# Minibinder variants against an archaeal phosphoesterase

The target was a phosphoesterase from unclassified Archaea.

Target sequence: MLLGIIADTHDNLGAIDAALEIFRDQGVELVIHAGDLISPFAAAKFSDYQGRFKAVFGNNDGERRGLSKVVQGFEGEINDFVEFEVGGRKIAVYHGTLAGVERSLVESGRYSVVVCGHSHTPEVKYVGETQLINPGEACGYLTGKKTLVLLDTLRMVAETLEF

Starting binder: SLEDEIRAEFLRIAREIMPDNGEAEYEEYFQYALFDINVMEIEDMDEIREYIIKFLNRMRRNQ

All structures and binding effects here were computed rather than measured, and the predictions may be mistaken.

## 1. D36F and V39Y

With D36F and V39Y in the binder, predicted binding fell sharply relative to the starting design, which remained the reference. Both positions lay on helix 2. D36 had rested against target P40 and F41 and hydrogen-bonded to the F41 backbone, while V39 had contacted target G66, K69 and V70. The variant could not be placed reliably, possibly because two aromatic rings crowded a closely fitted surface.

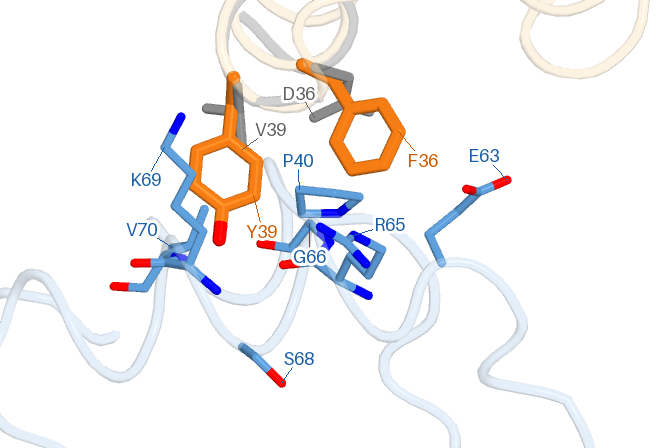
D36F and V39Y laid onto the reference pose near target P40, G66, K69 and V70, with old side chains gray, new ones orange and target residues blue. Throughout, dashed lines are the polar contacts of just the one model drawn; the text follows the consensus of the predictions, so the two can differ.

## 2. V39N and F55Q

For V39N and F55Q, the model expected a steep drop in binding. Binder V39 had leaned on target V70, and F55, on helix 3, on target F41. Polar amides probably suited these hydrophobic partners poorly, although no dependable bound structure emerged to show it.

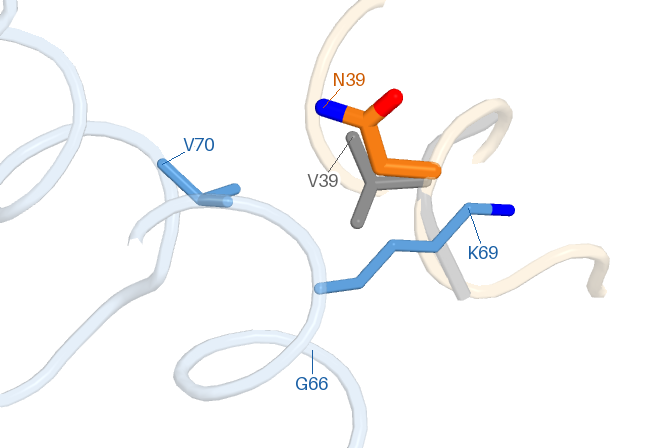
V39N laid onto the reference pose beside target G66, K69 and V70.

## 3. V39S and N62E

As a result of V39S and N62E, predicted affinity was lost. The small, polar serine only grazed target K69 and V70. On helix 3, E62 stayed against target Y141 but lacked the hydrogen bond from N62 to the target H10 backbone, perhaps because a carboxylate cannot donate one as an amide can. A new contact between binder F35 and target P40 did not compensate.

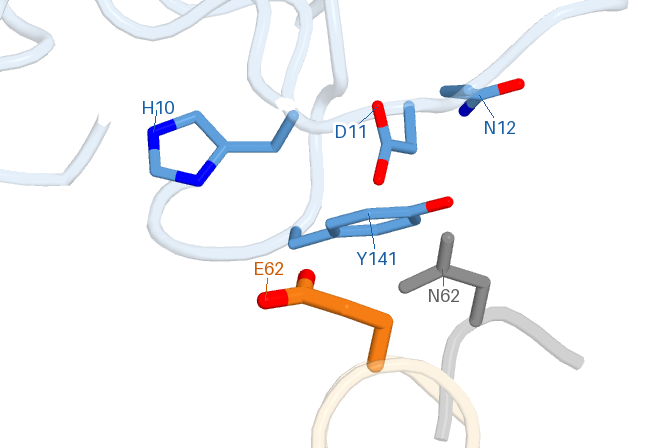
N62E among target H10, D11, N12 and Y141.

## 4. E41Q and Y51S

Once E41Q and Y51S were made, the modelled interaction was undermined. Binder E41, in the loop after helix 2, had formed a salt bridge with target K69, which the neutral glutamine hardly reached. S51 gave up the tyrosine's faint contacts with target S39, P40 and E63, and the salt bridge from binder K54 to target E63 also disappeared. The lost charge pairs offered a plausible explanation.

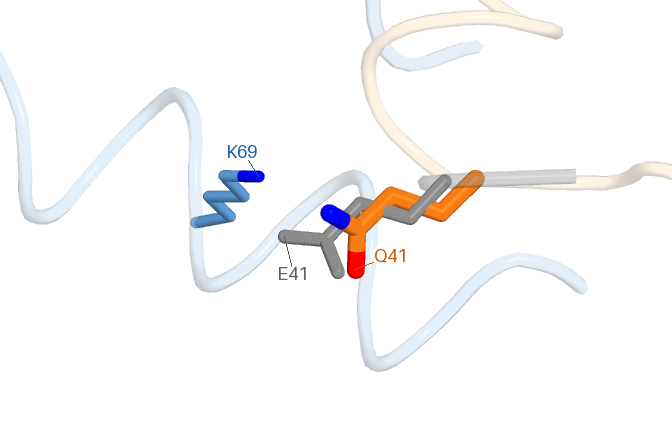
E41Q beside target K69.

## 5. Y32L and N38Q

Versus the reference, the variant with Y32L and N38Q was probably the stronger binder, and it became the new reference. On helix 2, L32 lay against target L13 and F41 just as the tyrosine had, and binder F35 gained a contact with target P40. Position 38 engaged the target consistently in neither form. Leucine may have fitted the hydrophobic patch more neatly, but its effect could not be separated from that of N38Q.

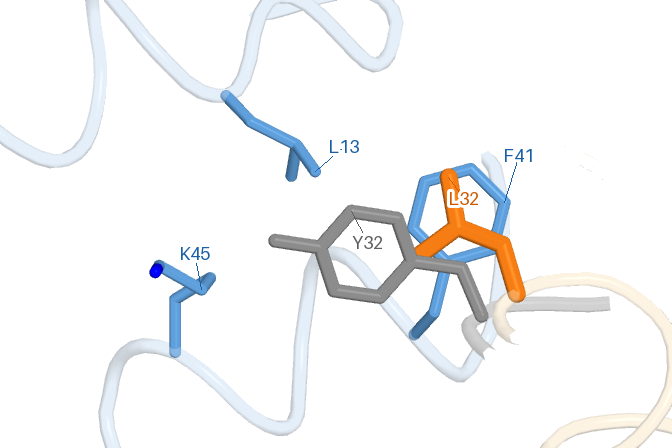
Y32L near target L13, F41 and K45.

## 6. M40Q and F55M

When M40Q and F55M were introduced, the prediction was much looser binding. In the reference, binder M40 touched target G66 and made a backbone hydrogen bond to target R65. Q40 kept the G66 contact but hydrogen-bonded to target E63 instead, while M55 still met target F41. The binder also settled into a different position, which suggested that the new polar contact came at a cost to the overall fit.

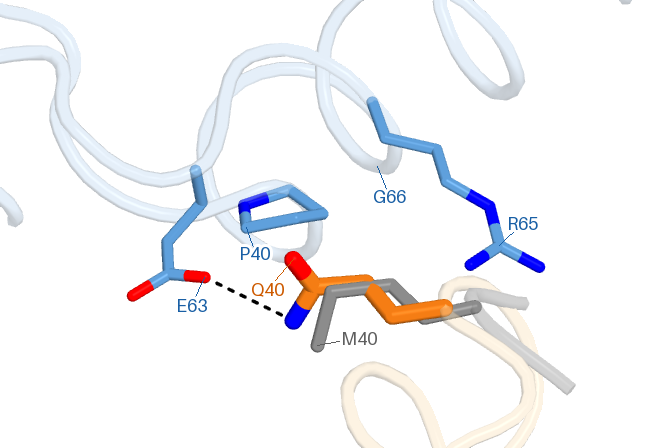
M40Q among target P40, E63, R65 and G66.

## 7. V39I and R58H

With V39I and R58H, computed binding went down. I39 retained valine's contacts, including the backbone hydrogen bond to target K69, and also reached target P40. On helix 3, R58 had formed a salt bridge with target D11 and a hydrogen bond with target S39, whereas the shorter, mostly neutral histidine only touched and hydrogen-bonded to D11. Binder Y51 also left target E63. Losing arginine's charge and reach seemed the likelier cause.

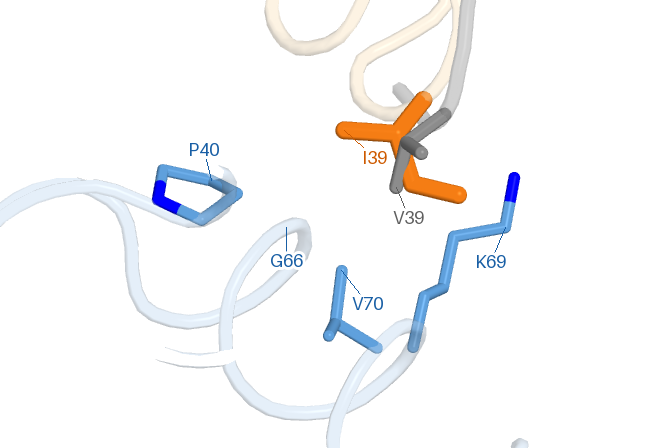
V39I among target P40, G66, K69 and V70.

## 8. D36Y and V39Y

For D36Y and V39Y, the model expected binding to fall heavily. As in variant 1, no reliable complex was obtained. Tyrosine's hydroxyl was evidently no substitute for the compact binder D36 at the target F41 backbone, or the ring at 39 was too bulky beside target K69 and V70, or both.

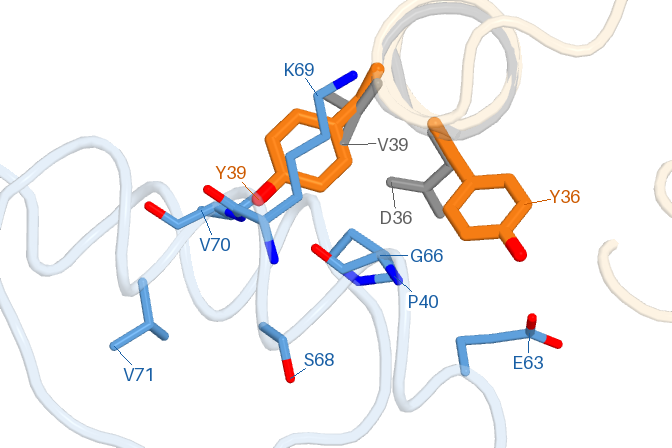
D36Y and V39Y laid onto the reference pose near target P40, G66, K69 and V70.

## 9. V39A and M59V

As a result of V39A and M59V, the expected affinity declined. A39, like the earlier serine, barely reached target K69 and V70, suggesting that a small side chain left this site underfilled. On helix 3, M59 had lain against target D11, but the shorter valine made no lasting contact. Either loss could have contributed.

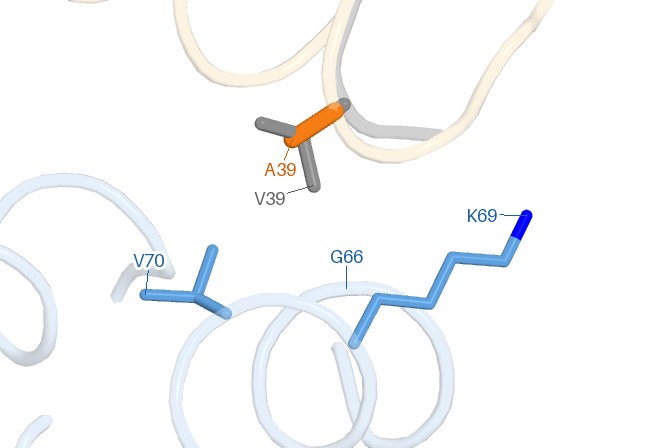
V39A beside target G66, K69 and V70.

## 10. N21A and I53T

Once N21A and I53T were made, the predicted interaction was strengthened, and this variant became the reference. Neither binder position 21, in a loop, nor 53, on helix 3, held on to the target before or after. The backbone hydrogen bond from binder M40 to target R65 was lost, as was the contact of binder Y51 with target E63. The contacts did not explain the gain.

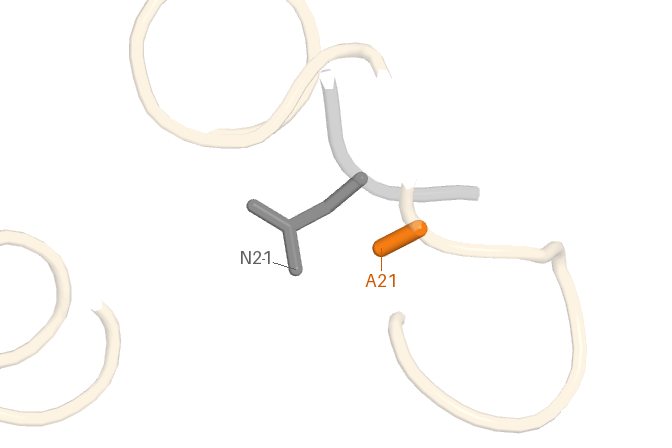
N21A, with no target residue close enough to be drawn.

## 11. Y51W and R58N

Versus the reference, the variant with Y51W and R58N was probably a far weaker binder. Neither new side chain stayed in touch with the target. Y51 had only brushed it, but R58 had supplied the salt bridge to target D11 and the hydrogen bond to target S39. Together with variant 7, this pointed to a need for a long, positive side chain at 58.

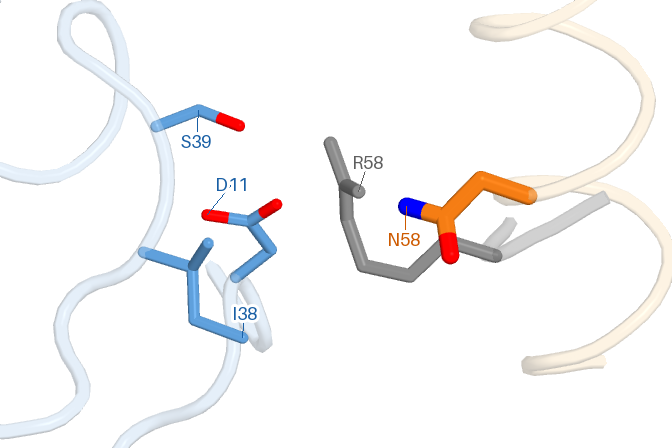
R58N near target D11, I38 and S39.

## 12. L32Y and F35Y

Introducing L32Y and F35Y gave looser binding in the model. Y32 still met target L13 and F41, and Y35, also on helix 2, kept phenylalanine's contacts with target F41, A44 and V70. Binder Y51 and R58 even gained contacts with target E63 and I38, respectively. The contacts alone did not account for the decline, though the added hydroxyls may have been costly to bury against nonpolar residues.

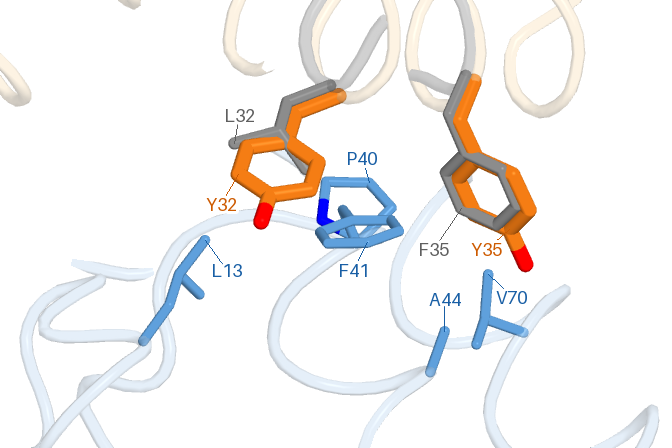
L32Y and F35Y near target L13, F41, A44 and V70.

## 13. L32N and M40L

With L32N and M40L, predicted binding went down steeply. N32 touched target F41 but no longer L13. L40 kept methionine's contact with target E63 and restored the backbone hydrogen bond to target R65, and binder Y51 returned to E63. Since the loss of contact was at 32, a short polar residue on that hydrophobic patch was the more likely problem.

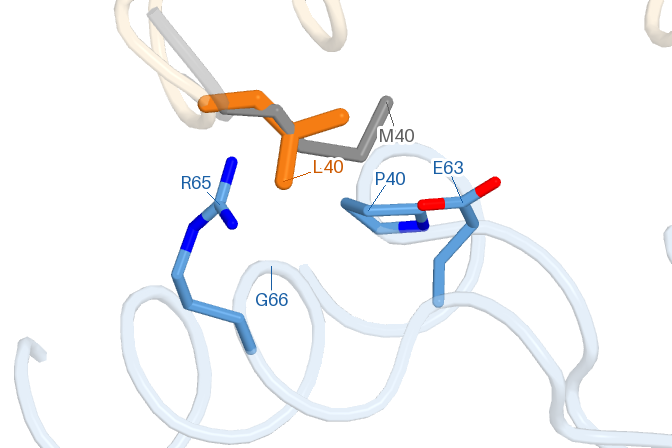
M40L among target P40, E63, R65 and G66.

## 14. D36N and E41V

For D36N and E41V, the model expected a large fall in binding. N36 preserved aspartate's contacts with target P40 and F41, including the hydrogen bond to the F41 backbone. V41 could not form the salt bridge to target K69 and scarcely touched it. That was the visible loss, but removing the charge at 36 may also have mattered.

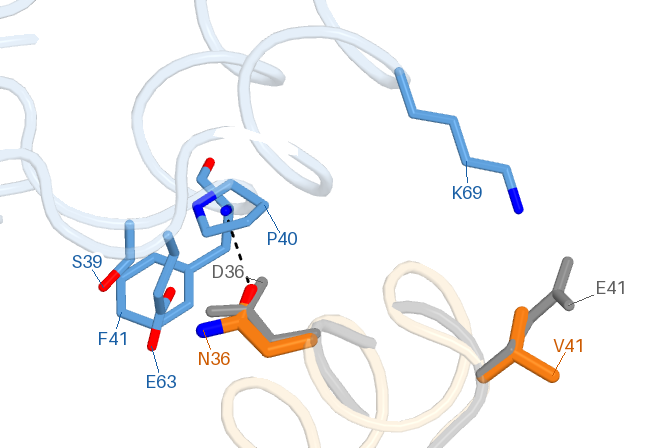
D36N and E41V near target P40, F41 and K69.

## 15. D36N and K54L

As a result of D36N and K54L, a great deal of predicted affinity was lost, and the binder could not be positioned with confidence. Leucine could not replace the salt bridge from K54, on helix 3, to target E63. N36 had held its contacts in variant 14, which cast some suspicion on K54L, although both variants containing D36N fared badly.

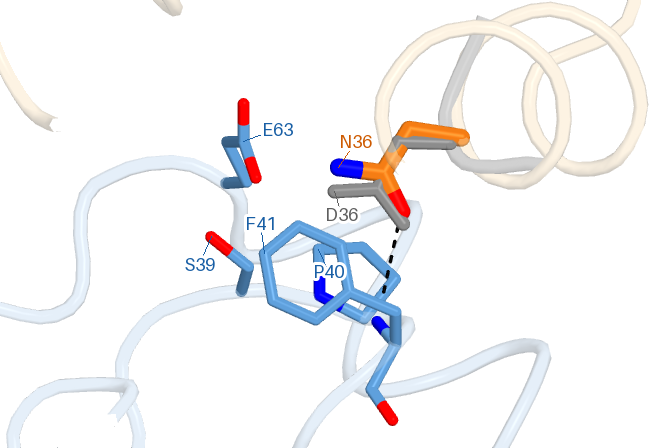
D36N near target S39, P40, F41 and E63.

## 16. K54R and F55L

Once K54R and F55L were made, the computed interaction was strengthened, and the variant became the reference. R54 kept the salt bridge to target E63, and L55 stayed against target F41. Binder Y51 gained a contact with target E63, and binder R58 with target I38. Arginine's reach or leucine's smaller size may have let helix 3 settle better, with charge and hydrophobicity both conserved.

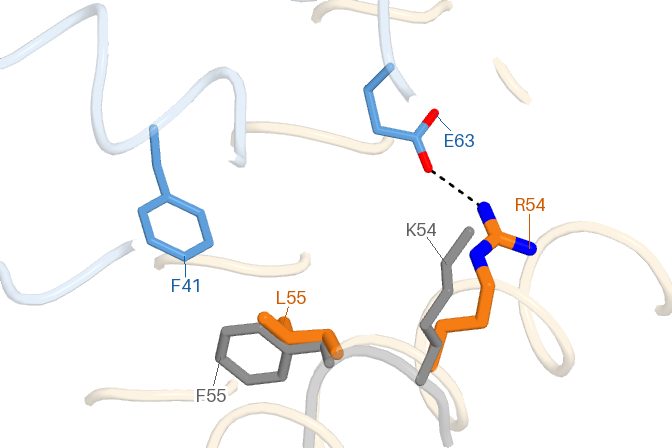
K54R and F55L beside target E63 and F41.

## 17. E41W and L55F

Versus the reference, the variant with E41W and L55F was probably much the weaker binder. F55 touched target F41, as it had in earlier references. W41 gave up the salt bridge and only skimmed target K69. Glutamine and valine at 41 had also accompanied predicted losses, so the missing charge probably contributed, alongside any cost of reversing F55L.

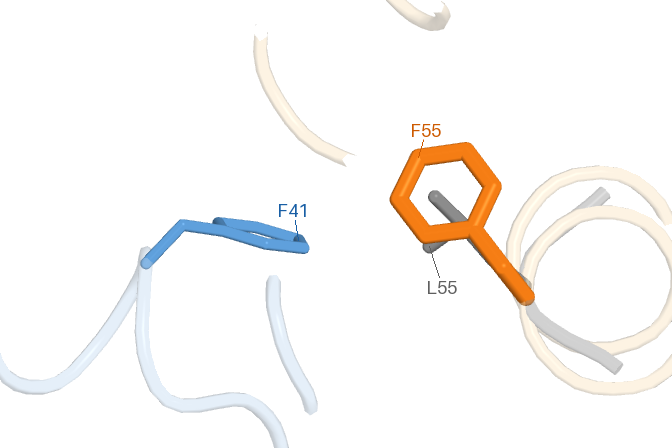
L55F beside target F41.

## 18. F35W and R54F

When F35W and R54F were introduced, the model gave far looser binding and no trustworthy bound arrangement. Tryptophan may have been too large for the space binder F35 occupied among target F41, A44 and V70. Phenylalanine at 54, like leucine before it, offered no charge to pair with target E63.

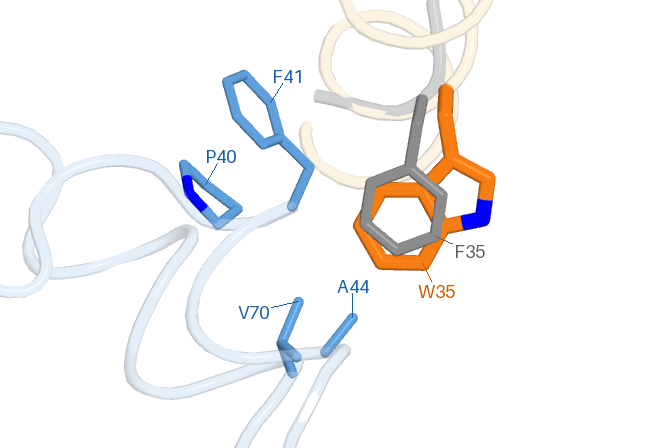
F35W near target P40, F41, A44 and V70.

## Final design

Variant 16 was the best overall, carrying N21A, Y32L, N38Q, I53T, K54R and F55L. It was predicted to bind far better than the starting design, and its interface was modelled with confidence.

Final binder: SLEDEIRAEFLRIAREIMPDAGEAEYEEYFQLALFDIQVMEIEDMDEIREYITRLLNRMRRNQ

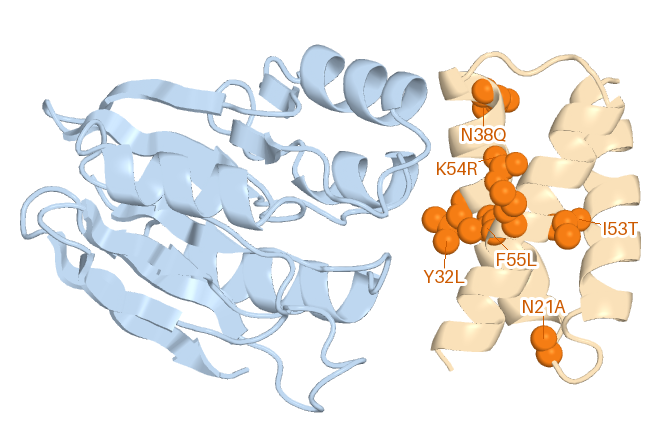
The final complex, with the target pale blue, the binder pale orange and side chains that differ from the start as orange spheres.

## What the target wanted from a binder

The predictions favored a hydrophobic face centered on target F41, supplied by binder L32, F35, L55 and M59, with L32 extending to target L13 and F35 to A44 and V70. Valine at binder 39 filled the site by target K69 and V70, while aspartate at 36 hydrogen-bonded to the target F41 backbone. Binder M40 and Y51 rested against target E63.

Around that core, the predictions favored complementary charges: binder E41 for target K69, a positive residue at 54 for target E63, and R58 for target D11, with its additional hydrogen bond to S39. Binder N62 added a hydrogen bond to the target H10 backbone and a contact with Y141.

The predictions disfavored removing those charges, placing amides at binder 32, 39 or 55, shrinking V39, and putting bulkier aromatics at 35, 36 or 39. Because every variant carried two replacements, these preferences were inferred from patterns, and none was established for a single replacement alone.